How does a small helical protein hold on to a surface where exposed aromatic and aliphatic side chains lie among charges of both signs? It has to cover the greasy parts while giving the charged ones partners worth leaving water for. That was the problem posed by this site on a 3'-5' exoribonuclease from Pseudomonadota.

The target sequence: MINHRPRAPFKPRYFVDTEFTSFDDCQLISVAIVGEDGREFYGERSDFECALCSDFVCETVLPQLGQFPGRAMPFEALRHELRAWLAQVPTKPKPVLCFDYVGDLHLVEHLIGGPLPKGWKTENVYTRLDNQRLAAYFAEHGHEHHALHDARANCRAFI

The starting design, an 85-residue minibinder: QDFFDEVIEEFAEMFEELLESAGVEGMFELYKAFQKEFEREIEEYFESRGMDDDEEYYDRFNDVMIEFDREMWDIMQAARAAKRQ

The predicted pose of the binder on its target:
């Protein structure tokens, strides 16, 4: 099915991934954006409510936090950092924020306190991520369920 | 455009109905199933019309999927809010 889809037209794509406490009561834990142009953003929200974390998150996400010095910060600081980073991205041609779960988009919008900056577009890339390329990324790099590595993997896997 | 709006509305009604029985814990799995089925139906529609790699058709498909995703998100948020009651 996916093998028969037309190739995606070229656009300046920026792949977002988030980690969050649970699907039922969702607070941001970390966010990453990885651009095809090499720009990257990564930050951890230090003041999330740990009690909201599912068992899966406690076992697979939380142990991977804290590996990037200076990137864990309270919500308002993370908001400021992401707003500033988005403002530096060129808007001609229009950048496209790519997500594979609509919750990623909504967590970003909540974090920045509104819609994406003017000039940004969005794309759901759920069905355009090649499973072999995803598997190859994690076989080489590890760190599945880390927002930055997941975003990098999606960028590599997009077809 | 009336076709896509109609299909989204039909899926939204089914999603709401089934979500009432599945509960909040089953919501994500139900969403993924609906996303996959909706995508299949929209993809078949474009294929039946002989769509190319043309950026115009690609952008139309993406816009429809985004509209669907935002509608499903609104329904899921309403279910989460009802749980907090």
């Amino acid at each position: 099915m996916i093998n028969h889809r037309p190739r995606a037209p070229f656009k300046p794509r920026y792949f977002v991934d988030t980690e969050f406490t649970s699907f039922d009561d969702c607070q941001l834990i970390s966010v990453a954006i990885v651009g095809e142009d090499g720009r990257e953003f990564y930050g951890e929200r230090s003041d999330f409510e740990c009690a909201l974390c599912s068992d899966f998150v406690c076992e697979t996400v939380l142990p991977q936090l804290g590996q990037f010095p200076g990137r864990a910060m309270p919500f308002e600081a993370l908001r400021h950092e992401l707003r500033a980073w988005l403002a530096q991205v060129p808007t001609k041609p229009k950048p496209v924020l790519c997500f594979d779960y609509v919750g990623d988009l909504h967590l970003v919008e909540h974090l920045i306190g509104g819609p994406l900056p003017k000039g940004w577009k969005t794309e759901n890339v759920y069905t355009r991520l090649d499973n072999q390329r995803l598997a190859a990324y994690f076989a080489e790099h590890g760190h599945e369920h880390h927002a930055l590595h997941d975003a990098r993997a999606n960028c590599r896997a997009f077809i | 455009q009336d076709f896509f709006d109609e299909v989204i509305e039909e899926f939204a009604e089914m999603f709401e109905e089934l979500l009432e029985s599945a509960g909040v814990e089953g919501m994500f799995e139900l969403y993924k199933a609906f996303q996959k089925e909706f995508e299949r139906e929209i993809e078949e529609y474009f294929e039946s019309r002989g769509m190319d790699d043309d950026e115009e058709y690609y952008d139309r498909f993406n816009d429809v999927m985004i509209e669907f995703d935002r509608e499903m998100w609104d329904i899921m948020q309403a279910a989460r809010a009802a749980k907090r009651q």

Nothing here was measured: the structures were predicted, and each outcome came from comparing modelled interfaces. Every mutant was built on, and compared with, the best design so far, which we will call the template.

## Position 70

We begin with p.Arg70Ser, which performed about as well as the template in silico and was not kept. Arg70, on the binder's third helix, had formed a salt bridge with target Glu109, whereas serine made no lasting contact. That ion pair apparently contributed little.

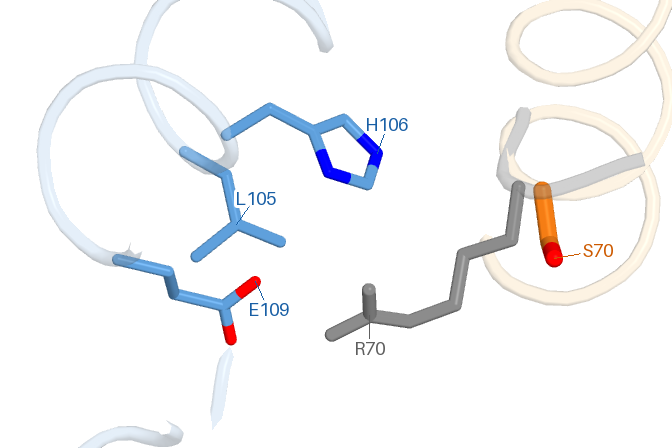
Binder p.Arg70Ser near target Leu105, His106 and Glu109, with the old side chain gray, the new one orange and target residues blue. Dashes in these pictures mark polar contacts in a single prediction; the text counts only contacts that most of the models share.

## Position 80

With p.Arg80Ile, the design was expected to be a stronger binder, and it became the template. Near the end of the third helix, arginine had hydrogen-bonded to the backbone of target Phe23; isoleucine instead rested against target Asp24. A compact side chain may have fitted this loop at less cost than a long, flexible one.

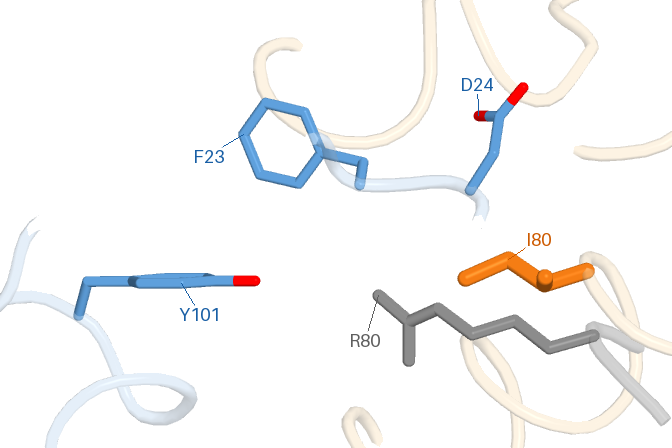
Binder p.Arg80Ile beside target Phe23, Asp24 and Tyr101.

## Positions 59 and 84

The mutant combining p.Asp59Arg and p.Arg84Asp underperformed badly in silico. In the template's third helix, Asp59 paired with target Lys11 and Arg84 with target Asp25. The mutant could not be placed reliably on the target. Both reversals would bring like charges together, a plausible cause, though their effects could not be separated.

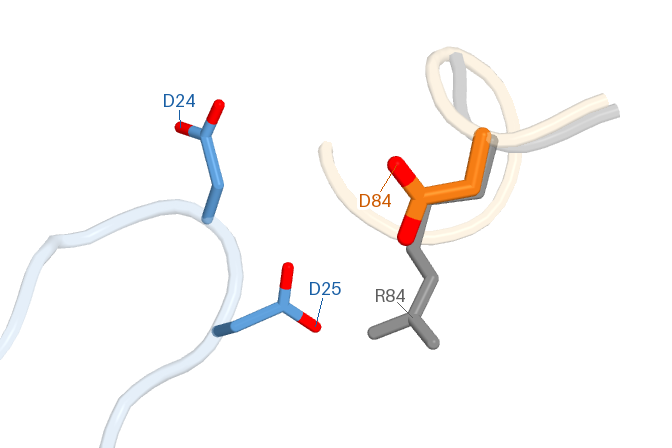
Binder p.Arg84Asp, overlaid on the earlier design's pose, with target Asp24 and Asp25.

## Positions 35 and 73

Together, p.Gln35Trp and p.Trp73Glu were expected to give a far weaker binder. Gln35, on the second helix, had hydrogen-bonded to target Asn124 and leaned on Tyr126. Trp73, on the third, had covered target Val102, Gly103 and His106. No trustworthy binding arrangement emerged. Glutamate would be a poor cover for that largely nonpolar patch, but the new tryptophan's bulk could also have been responsible.

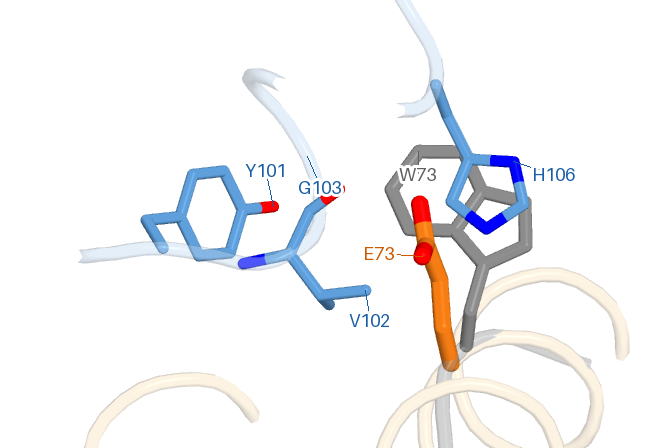
Binder p.Trp73Glu, overlaid on the earlier design's pose, with target Tyr101, Val102, Gly103 and His106.

## Positions 39 and 43

Next came p.Glu39Asp with p.Glu43Thr, which outperformed the template in silico; both were carried forward. On the second helix, Asp39 preserved glutamate's salt bridge to target Arg5, along with its hydrogen bond and packing with target Thr127. Thr43 gave up its predecessor's bridge to Arg5 and only grazed it. Perhaps a shorter acid held the arginine more economically, but the contacts did not explain the gain, and neither mutation was tested alone.

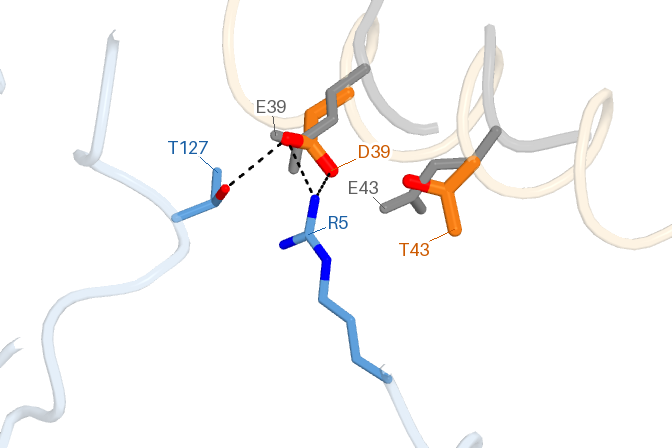
Binder p.Glu39Asp and p.Glu43Thr with target Arg5 and Thr127.

## Position 58

The p.Tyr58Ile mutant underperformed in silico. From the third helix, tyrosine had nestled among target Ala8, Pro9, Lys11, Glu123 and Arg128 while hydrogen-bonding to Arg13 and Glu123. Isoleucine reached only Pro9. Hydrophobicity alone seemed insufficient here, where a broad ring with a polar tip could satisfy both kinds of neighbour.

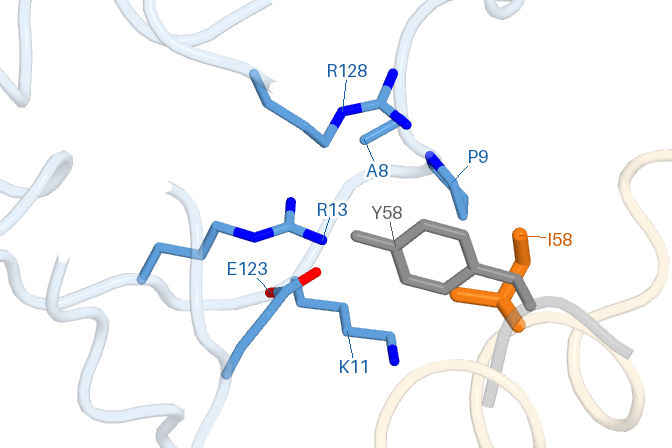
Binder p.Tyr58Ile among target Ala8, Pro9, Lys11, Arg13, Glu123 and Arg128.

## Positions 61 and 80

Combining p.Phe61Met with p.Ile80Arg left predicted binding about level, so the template stayed. Either residue at binder position 61 merely brushed target Arg5. The restored Arg80 traded contact with target Asp24 for hydrogen bonds to Tyr101 and the Phe23 backbone. These, or new contacts elsewhere, may have compensated; isoleucine's earlier advantage could depend on its surroundings.

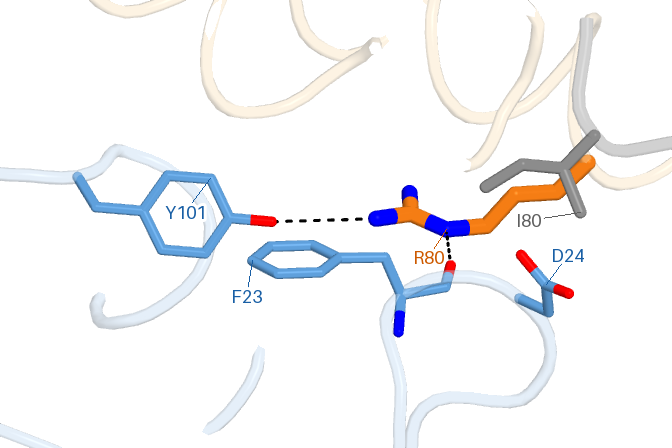
Binder p.Ile80Arg beside target Phe23, Asp24 and Tyr101.

## Position 55

A weaker binder was expected from p.Glu55Gln. Early in the third helix, glutamine kept glutamate's contact with target Pro9 but lost the salt bridge to target Lys11, and binder Tyr58 also lost touch with that lysine. Since the two side chains are similar in shape, the missing charge was the likeliest cause.

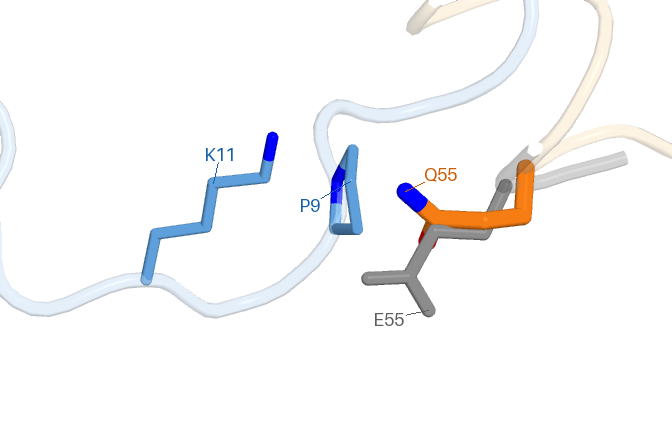
Binder p.Glu55Gln with target Pro9 and Lys11.

## Position 84

In silico, p.Arg84Tyr neither outperformed nor underperformed, and it was set aside. Binder Arg84 had hydrogen-bonded to the backbone of target Asp24 and formed an ion pair with Asp25. Tyrosine lay against Asp24 and hydrogen-bonded to Asp25, so a neutral donor apparently sufficed. The bridge from binder Glu55 to target Lys11 also vanished, a caution against reading too much into that pair alone.

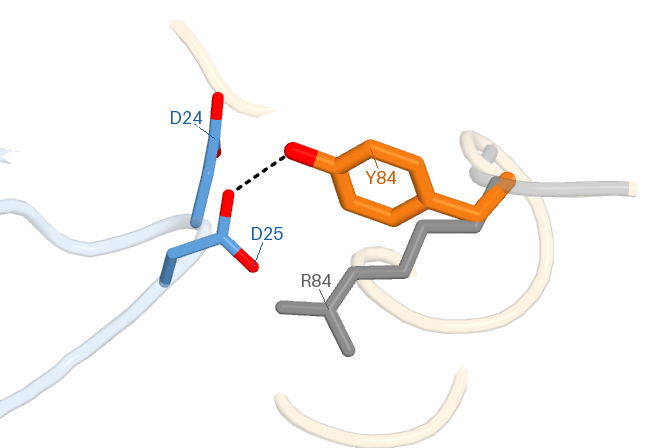
Binder p.Arg84Tyr with target Asp24 and Asp25.

## Positions 24 and 58

The pairing of p.Val24Lys and p.Tyr58Lys underperformed by a wide margin in silico. On the binder's second helix, Lys24 turned a glancing contact with target Asp24 into a salt bridge. Lys58, however, held none of tyrosine's contacts, and binder Asp39 lost its bridge to target Arg5. Given the isoleucine result, position 58 was the main suspect, especially with a positive charge now near target Lys11, Arg13 and Arg128.

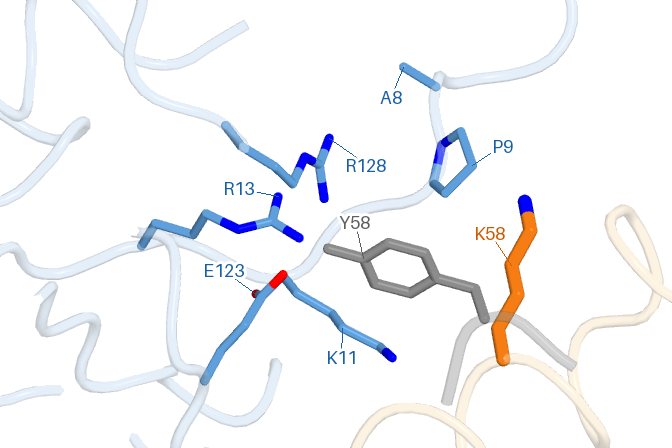
Binder p.Tyr58Lys among target Ala8, Pro9, Lys11, Arg13, Glu123 and Arg128.

## Position 77

The p.Gln77Met mutant was expected to be a stronger binder and took over as the template. Glutamine, on the third helix, had made no consistent contact; methionine settled against target Phe23, as did binder Val24. A flexible, nonpolar side chain suits an exposed ring, and burying it probably outweighed the contacts lost by binder Tyr31 with target Val102 and by binder Trp73 with target His106.

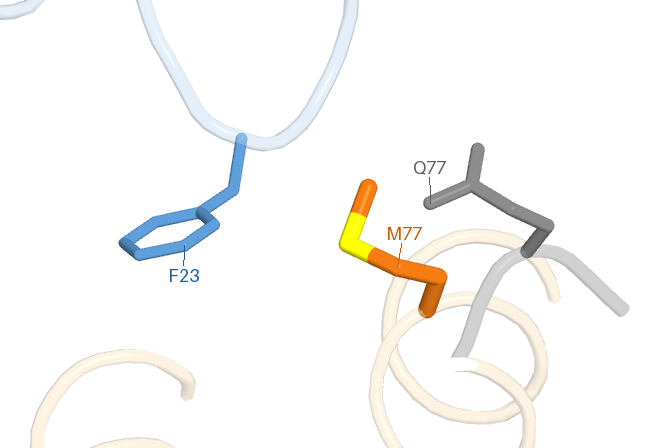
Binder p.Gln77Met next to target Phe23.

## Positions 19 and 32

Introducing p.Leu19Ala with p.Lys32His made the design underperform in silico. Position 19, on the first helix, was away from the interface in both designs, and binder His32 touched target Tyr101 and Tyr126 just as lysine had. Those contacts left the decline unexplained. Elsewhere, binder Asn62 and Asp69 lost hydrogen bonds to the target backbone, perhaps reflecting a shift of the helices.

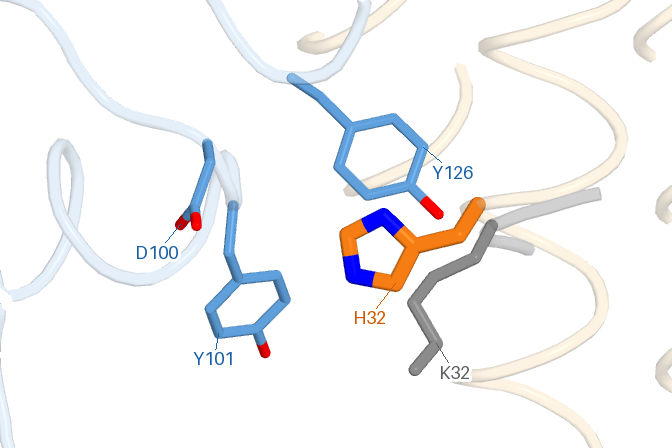
Binder p.Lys32His near target Asp100, Tyr101 and Tyr126.

## Positions 31 and 39

With p.Tyr31Phe and p.Asp39His, a much weaker binder was expected. On the second helix, the ring at 31 moved from target Tyr101 to Val102. His39 still touched target Thr127 but lost both the hydrogen bond to it and the bridge to Arg5, while binder Lys32 and Gln35 left target Tyr126. Removing the acid was a plausible cause, although the missing tyrosine hydroxyl could have contributed.

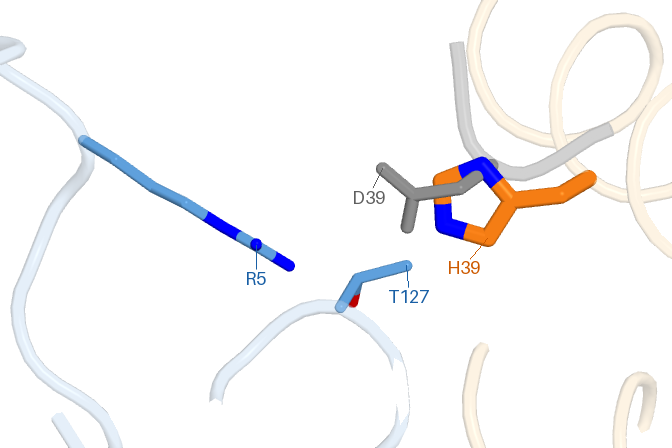
Binder p.Asp39His with target Arg5 and Thr127.

## Position 52

Predicted binding was essentially unchanged by p.Asp52Glu, which was not adopted. Aspartate, in the binder loop before the third helix, had no stable partner on the target, and the longer glutamate just skimmed target Pro6, presumably too lightly to matter.

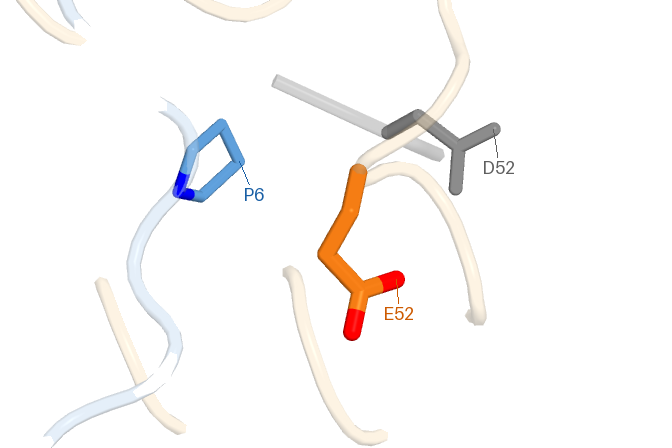
Binder p.Asp52Glu near target Pro6.

## Position 17

The p.Glu17Ala mutant matched the template in silico, near enough, and did not replace it. Neither side chain engaged the target from this spot on the binder's first helix, consistent with the lack of effect.

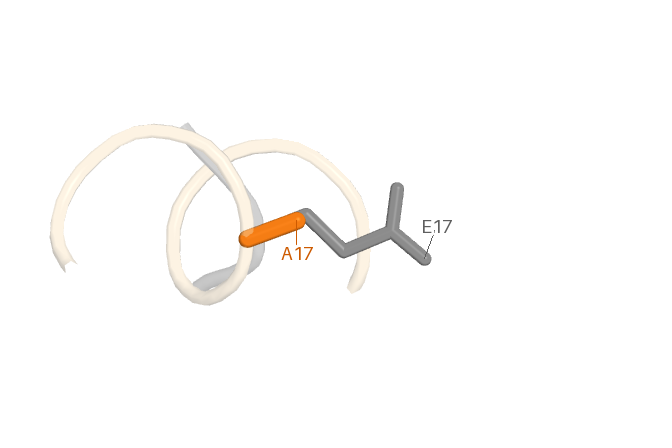
Binder p.Glu17Ala, with no target residue close enough to draw.

## The design and its target

The best design carried p.Glu39Asp, p.Glu43Thr, p.Gln77Met and p.Arg80Ile. It was expected to be a far stronger binder than the starting design, and its interface was predicted with confidence.

Its sequence: QDFFDEVIEEFAEMFEELLESAGVEGMFELYKAFQKEFDREITEYFESRGMDDDEEYYDRFNDVMIEFDREMWDIMMAAIAAKRQ

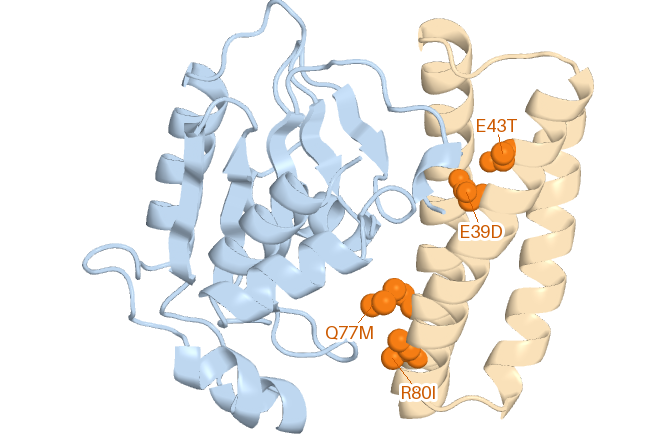
The final complex, with the target pale blue, the binder pale orange and side chains differing from the start as orange spheres.

So what did this target want? The predictions favored nonpolar cover for target Phe23, supplied by binder Met77 and Ile80 alongside Val24, Phe28, Trp73 and Met76. They favored tyrosine at binder position 58, for both its ring and its hydroxyl, and acids at 39, 55 and probably 59, facing target Arg5 and Lys11. Binder Asn62 and Asp69 supplied hydrogen bonds to the target backbone but were never varied. Position 84 accepted either arginine or tyrosine as a donor to the target's acidic loop, while 17, 52 and 70 tolerated the changes tried.

The clearest things to avoid were replacing binder Tyr58 and neutralizing Glu55. On the less certain evidence of paired mutations, the predictions also argued against losing the acid at 39, putting a charge in place of Trp73, and setting like charges opposite target Lys11 or Asp25.